Mutating a nanobody against a Cytophagales toxin

The surface covered by the binder was mostly helical, with a stretch of loop near the target's N-terminus at one side. It combined hydrophobic side chains with several glutamates. The target was a toxin from Cytophagales, possibly a single domain of the protein, and the binder was a nanobody (VHH) of 116 residues. Every structure and every effect on binding described here was computed, not measured.

Target sequence: MHNYYISEKALEDLENIWEYTDKQWSRQQANLYLEIIFAAIELISEDPLKNKEYKKLKRKYRASRVKSHVIFYLLTETGIIEIIRILHKSMDLNDKFE

Starting nanobody: QVQLVESGGGLVQPGGRLRLSCAASGFPVRLATIQWYRQSPGTERELVAAINVLSGSTDYGDSVKGRFTISRDNAKTTVYLEMNSLKPEDTATYYCSARTARGNYWGRGTQVTVSS

Folding the sequences together gives this model.
Amino acid sequence: MHNYYISEKALEDLENIWEYTDKQWSRQQANLYLEIIFAAIELISEDPLKNKEYKKLKRKYRASRVKSHVIFYLLTETGIIEIIRILHKSMDLNDKFE
Amino acid sequence: QVQLVESGGGLVQPGGRLRLSCAASGFPVRLATIQWYRQSPGTERELVAAINVLSGSTDYGDSVKGRFTISRDNAKTTVYLEMNSLKPEDTATYYCSARTARGNYWGRGTQVTVSS
């Protein structure tokens, strides 16, 4: 059983990634890229401590890279992960987190 | 370019069954909550069932609980409404709706008629 949920901001991030990929490449590539990102999320949920803490931020976010994007997540006290943001690797991160 | 297309409606006898489909394109349906609504002439639209496509979490209107089942395909591109033990009171136009981060979208509807 995989215990994760995706924040509202991360859902918006995913919609933006899909739309960009669809426009720049194809519908098929956009759907495939979502599958790749969700497969990465599933791997995170199976071993949430494998990825390093992202120490440049005040909160203890962990990060996992998938293709051109980085998945940022928190591990809750109950062992459930929360996917907080999914951001392009080149983005300035200082104003993307609360 | 967002499109929702319902199918599977028709005429069926009381006690019968139908399976409605909602196919979505122009947005990533796996990120949406898909809802089925129905409406008879002179009434307001009534929520029938809802599914969060990603989580699989479902909800049902009281009048259809135990008789209708909402589900999704493995690819998470199509949502189904299985309607069992149909009654004349289920006669309505059934609409698929998608709630997304960017807004709500509606299909054009499919007619379900339950009559002897």

Residues are numbered sequentially along each chain, without an antibody numbering scheme. In the starting model, all three of the nanobody's complementarity-determining regions (CDRs) met the target. In CDR1, Pro28 lay against the target's Trp18, while Arg30 and Leu31 met its Phe38. Leu54 of CDR2 touched the target's Ile6 and Phe38, and Ala101 and Arg102 of CDR3 faced the helix carrying Glu12, Glu15, Asn16 and Glu19. Each step was made on the best design so far and compared with it.

Step 1. The mutation L31I, in CDR1, was predicted to be inconsequential for binding. Leu31 rested on a largely hydrophobic patch formed by the target's Leu11, Leu14, Glu15 and Phe38, and isoleucine reached the same residues. The two side chains are equal in size and differ in where they branch, a difference that this patch apparently tolerated. The starting design was retained.

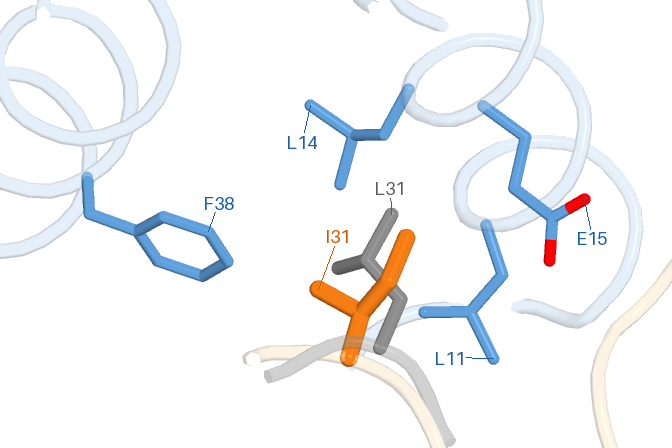
The L31I mutation beside the target's Leu11, Leu14, Glu15 and Phe38, with the old side chain in gray, the new one in orange and target residues in blue. Here and below, any dashes link polar atoms that lie close in one sampled model; some don't hold up in repeat predictions, and the text doesn't count them.

Step 2. In simulations of the complex, the T100L variant was predicted to bind more favorably than the starting design. Thr100 of CDR3 had only grazed the target's Glu15, whereas leucine settled against it. Although glutamate ends in a charge, its methylene groups offer a surface that a longer nonpolar side chain can cover. Elsewhere in the binder, Leu31 gained contact with the target's Leu34, and Arg102 lay against Glu15 and formed a backbone hydrogen bond to it. The benefit probably reflected this generally closer fit, and T100L was carried forward.

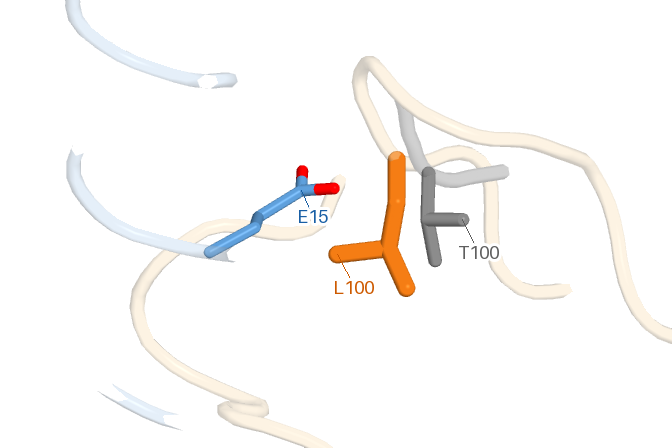
The T100L mutation beside the target's Glu15.

Step 3. The next mutation was F27Y, in CDR1, and the prediction was a large reduction in binding. Phe27 had made only glancing contact with the target's Trp18. Tyrosine lay against both Trp18 and Glu15 and formed a hydrogen bond to the glutamate, but the binder's Leu100 lost its own contact with Glu15. The added hydroxyl may have disturbed the arrangement established in the previous step, so that the new hydrogen bond cost more than it returned. Phe27 was kept.

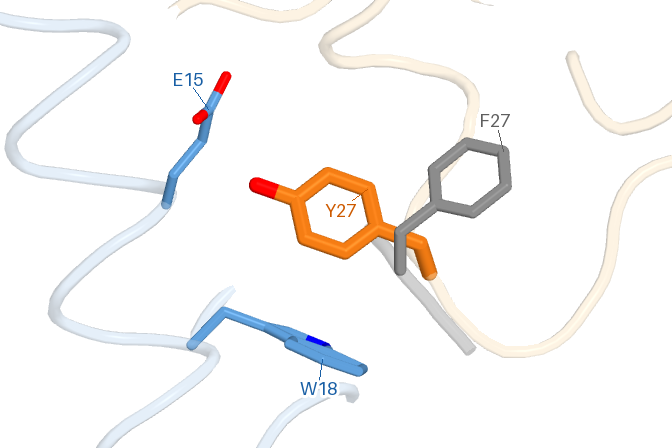
The F27Y mutation with the target's Glu15 and Trp18.

Step 4. For binding to the target, R102Y was computed to be harmful. Arg102 of CDR3 had formed a salt bridge with the target's Glu19, a hydrogen bond to Asn16 and a backbone hydrogen bond to Glu15. Tyrosine spread across Glu12, Glu15 and Asn16 and kept a hydrogen bond to Asn16, but the salt bridge and the backbone bond disappeared. The nanobody also shifted on the target, and its Ala101 lost contact with the target's Leu11. A bulky, rigid ring was probably hard to accommodate on this polar stretch of helix, and the mutation was discarded.

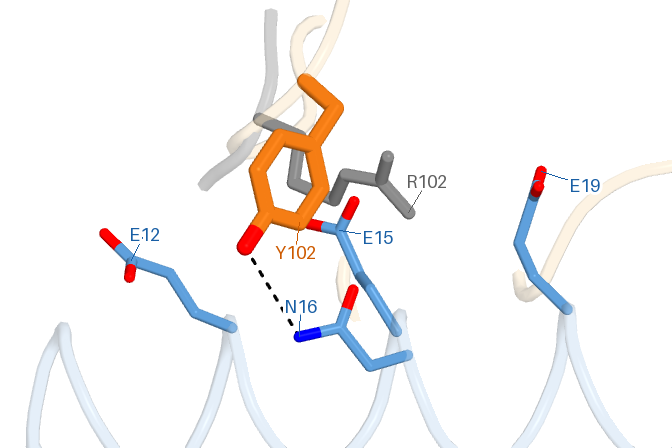
The R102Y mutation facing the target's Glu12, Glu15, Asn16 and Glu19.

Step 5. The R102S variant was expected from its model to bind about as favorably as the best design so far. Serine made a hydrogen bond to the target's Glu15 but gave up the interactions with Asn16 and Glu19, and the binder's Ala101 again lost contact with Leu11. The salt bridge therefore appeared dispensable, perhaps because an exposed ion pair gains little over the same charges surrounded by water. The comparison also suggested that tyrosine had suffered more from its bulk and the shifted pose than from its lack of charge. Arg102 remained in place.

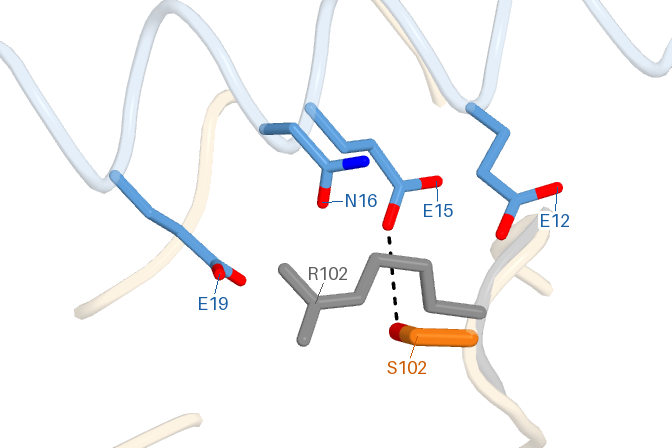
The R102S mutation facing the target's Glu12, Glu15, Asn16 and Glu19.

Step 6. The double mutation P28E/R102L was predicted to reduce binding sharply. Beforehand, the binder's Pro28 had rested on the target's Trp18, and Arg102 had engaged Glu15, Asn16 and Glu19. The variant could not be placed reliably on the target, so its contacts were unknown. Glutamate brought a negative charge toward an already acidic surface, and leucine offered no side-chain hydrogen bonds to the polar helix. Either or both could have been responsible, and neither was kept.

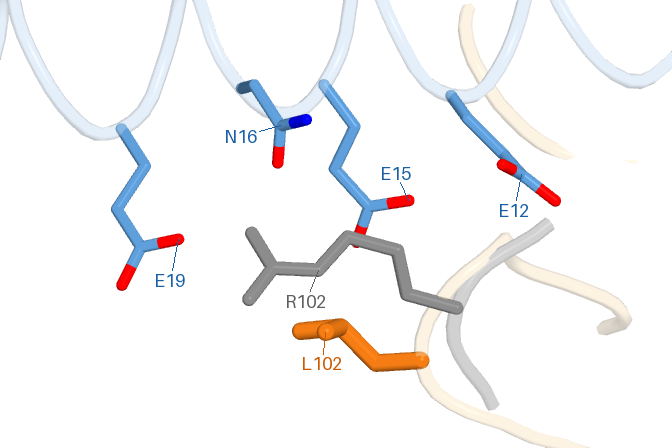
The R102L mutation with the target's Glu12, Glu15, Asn16 and Glu19.

Step 7. According to the calculations, A101H was harmful to binding. Ala101 of CDR3 sat against the target's Leu11 and Glu12, with its backbone hydrogen-bonded to Glu15. Histidine preserved that bond and the contact with Glu12, and added hydrogen bonds to Glu8 and Glu12. However, it no longer touched Leu11, and the binder's Leu31 lost contact with the target's Leu34. The larger, polar ring seemed to trade a close nonpolar fit for hydrogen bonds of less value. Alanine was retained.

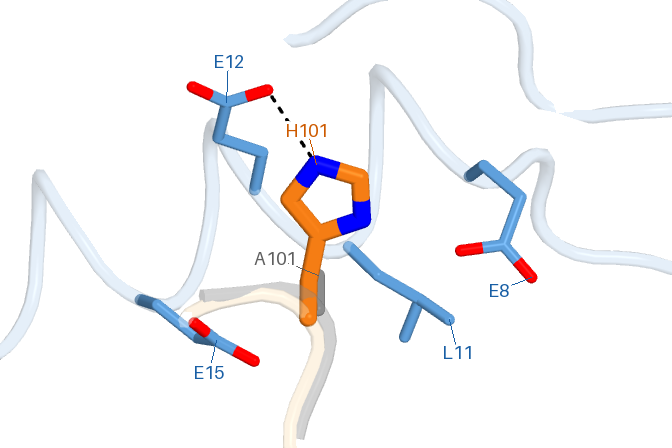
The A101H mutation among the target's Glu8, Leu11, Glu12 and Glu15.

Step 8. The G26H variant was predicted to bind less favorably than the best design so far. Position 26, in CDR1, lay at the rim of the interface, where glycine and histidine alike only brushed the target's Trp18 and Arg27. The contacts did not explain the loss. Glycine can adopt backbone angles that strain other residues, so the loop's conformation may have been involved. Gly26 stayed.

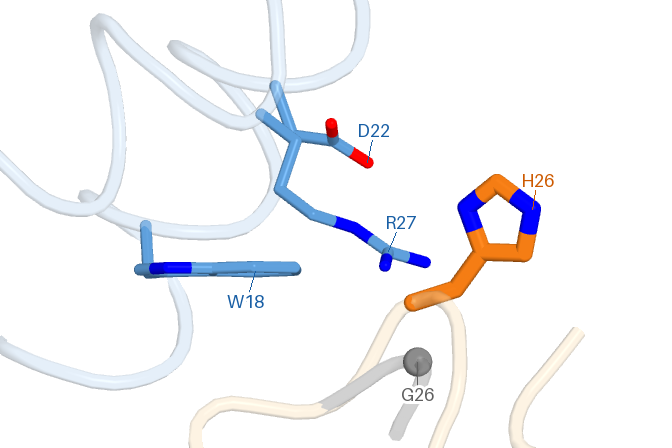
The G26H mutation near the target's Trp18, Asp22 and Arg27.

Step 9. The mutation F27L was examined next, and the prediction was that it left binding essentially unchanged. Like phenylalanine, leucine at this CDR1 position only skimmed the target's Trp18. An aromatic ring was thus apparently unnecessary here. The result fitted the idea that tyrosine's difficulty had come from its hydroxyl reaching toward Glu15, which leucine did not engage. The design kept Phe27.

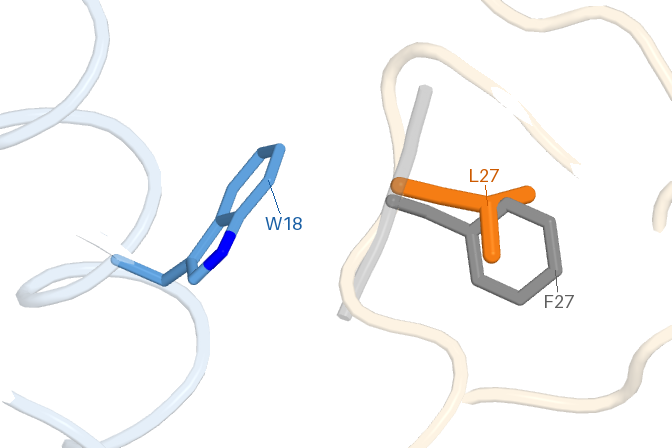
The F27L mutation near the target's Trp18.

Step 10. For predicted binding, S55Y/R102K was strongly beneficial. Ser55 of CDR2 had made no lasting contact with the target, whereas tyrosine lay against His2 and formed a hydrogen bond to the backbone of Ile6, extending the interface along the N-terminal loop. In CDR3, lysine preserved arginine's interactions with the target's Glu15, Asn16 and Glu19, and its flexible chain also lay along Glu12 and Asn16. Tyrosine suits an exposed loop because it can both cover surface and bond to the main chain, while lysine suits an acidic helix. Their separate contributions could not be determined, and both were carried forward.

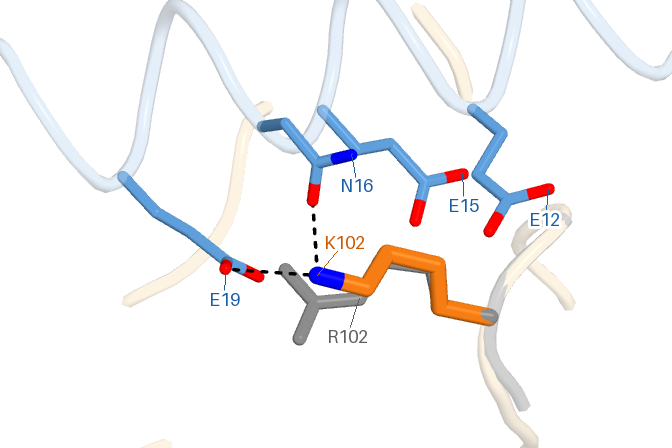
The R102K mutation with the target's Glu12, Glu15, Asn16 and Glu19.

Step 11. The P28A variant was modelled as binding about as favorably as the best design so far. Alanine took over proline's contact between CDR1 and the target's Trp18, although the binder's Lys102 no longer lay closely against Asn16. A small nonpolar side chain appeared sufficient to meet the indole ring, without the backbone restraint that proline supplies. With no clear advantage in changing it, Pro28 was retained.

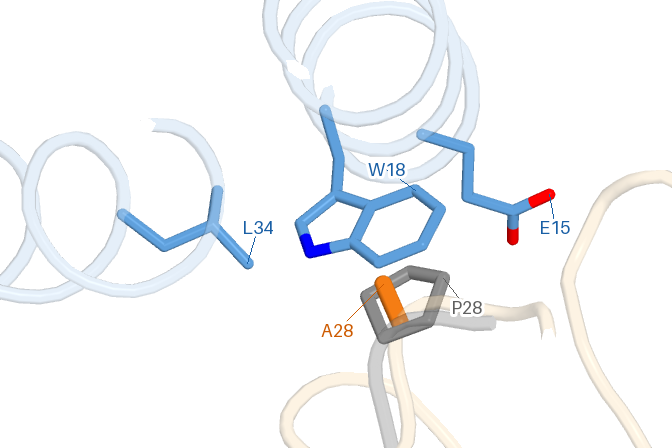
The P28A mutation near the target's Glu15, Trp18 and Leu34.

Step 12. With A101G, the prediction was a large loss of binding. No dependable arrangement of the complex emerged for this variant. The mutation removed the methyl group with which the binder's Ala101 had met the target's Leu11 and Glu12, and it probably loosened a part of CDR3 whose backbone bonded to Glu15. Since both histidine and glycine had fared worse, the site seemed to favor a side chain that was small but still filled the space. Ala101 was kept.

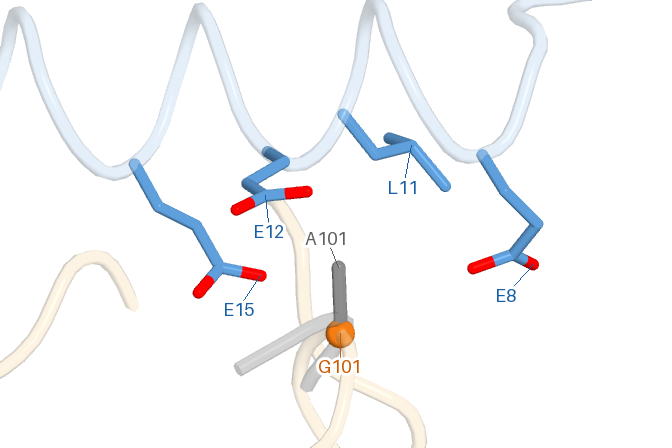
The A101G variant laid onto the earlier design's pose, with the target's Glu8, Leu11, Glu12 and Glu15.

Step 13. The paired CDR1 mutations F27V/R30F were computed to be harmful to binding. Valine, like Phe27, made only marginal contact with the target's Trp18. Arg30 had rested on the target's Phe38 while forming a salt bridge with Glu35; phenylalanine touched Leu34 and Phe38 but could not pair with the acid. Losing that ion pair was a plausible cause, but the smaller valine might also have supported the loop less well. Neither mutation was tested alone, and both were discarded.

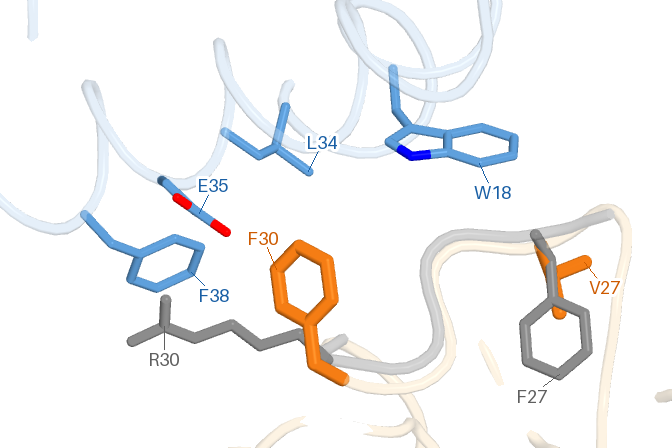
The F27V/R30F mutations with the target's Trp18, Leu34, Glu35 and Phe38.

Step 14. In simulations of the complex, the L54Y variant was predicted to bind more favorably than the best design so far. Leu54 of CDR2 had touched the target's Ile6 and Phe38. Tyrosine kept the contact with Phe38 and exchanged Ile6 for Leu11, while the neighboring Tyr55 gained contact with the target's Tyr4. The broad ring probably fitted this hydrophobic patch better and helped seat CDR2 along the N-terminal loop. The binder's Lys102 lost its close fit against Asn16 but retained the hydrogen bond. L54Y was carried forward.

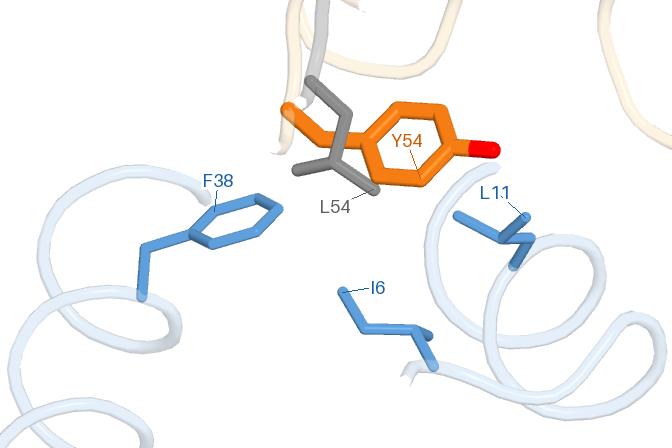
The L54Y mutation among the target's Ile6, Leu11 and Phe38.

Step 15. The mutations Y55S/K102R restored two starting residues, and the prediction was reduced binding. Tyr55 had covered the target's His2, Tyr4, Tyr5 and Ile6, whereas serine merely brushed His2. The binder's Tyr54 partly compensated by touching Tyr4 and bonding to the backbone of Ile6, leaving the target's Leu11, which Leu31 now contacted. Arginine lost lysine's contact with Glu12 but formed salt bridges with both Glu15 and Glu19. Reduced coverage of the loop was a likely explanation, although the two positions had again changed together. Tyr55 and Lys102 were retained.

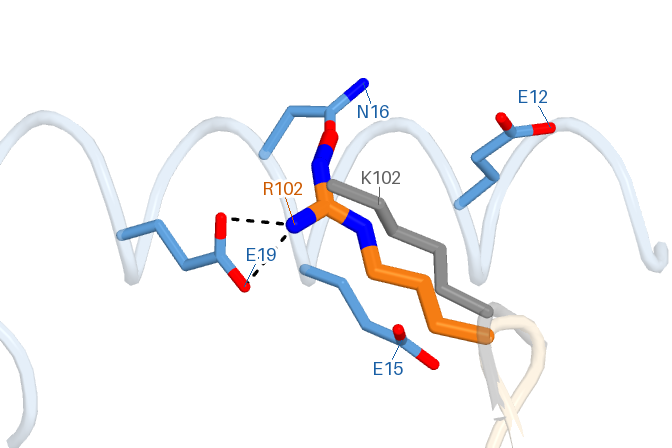
The K102R mutation with the target's Glu12, Glu15, Asn16 and Glu19.

Step 16. For binding to the target, F27W/L31G was predicted to be severely harmful. The binder's Phe27 had been only lightly in touch with Trp18, but Leu31 had sat among the target's Leu14, Glu15, Leu34 and Phe38. The variant's position on the target was too uncertain for its contacts to be read. Glycine would be expected to leave a gap over the hydrophobic patch, and tryptophan might have crowded CDR1. The effects could not be separated, and neither mutation was kept.

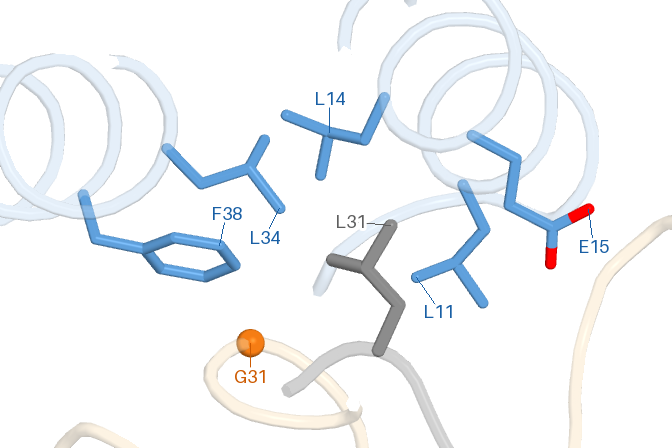
The L31G mutation with the target's Leu11, Leu14, Glu15, Leu34 and Phe38.

The best design overall was the one reached in step 14, carrying L54Y/S55Y/T100L/R102K. It was predicted to bind far more favorably than the starting nanobody, and its interface was modelled with confidence.

Final nanobody: QVQLVESGGGLVQPGGRLRLSCAASGFPVRLATIQWYRQSPGTERELVAAINVYYGSTDYGDSVKGRFTISRDNAKTTVYLEMNSLKPEDTATYYCSARLAKGNYWGRGTQVTVSS

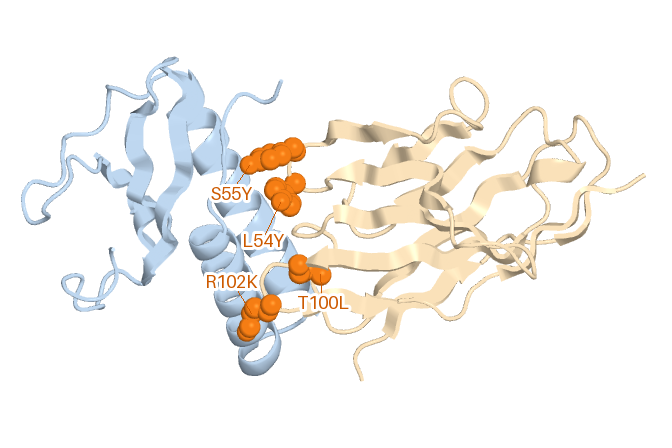
The whole final complex, with the target in pale blue, the binder in pale orange and the side chains that differ from the start as orange spheres.

Taken together, the predictions favored a binder that covered the target's hydrophobic patch and reached along its N-terminal loop. In CDR1, this meant leucine or isoleucine at position 31 against the target's Leu14 and Phe38, proline or alanine at 28 against Trp18, and probably arginine at 30 to pair with Glu35. In CDR2, tyrosine was favored at 54 against Leu11 and Phe38, with another at 55 spanning the target's loop from His2 to Ile6. CDR3 did best with leucine at 100 against Glu15, alanine at 101 and a flexible lysine at 102 along the acidic helix. The lysine's benefit was seen only together with Tyr55, and serine had served about as well as arginine there.

The predictions disfavored histidine at binder position 26, tyrosine at 27 or 102, and either histidine or glycine at 101. Glutamate at 28, leucine at 102, valine or tryptophan at 27, phenylalanine at 30 and glycine at 31 called for caution, although each appeared only in an unfavorable pair. Above all, the models favored preserving the close fit around the target's Leu11 and Glu15 over adding hydrogen bonds to its glutamates.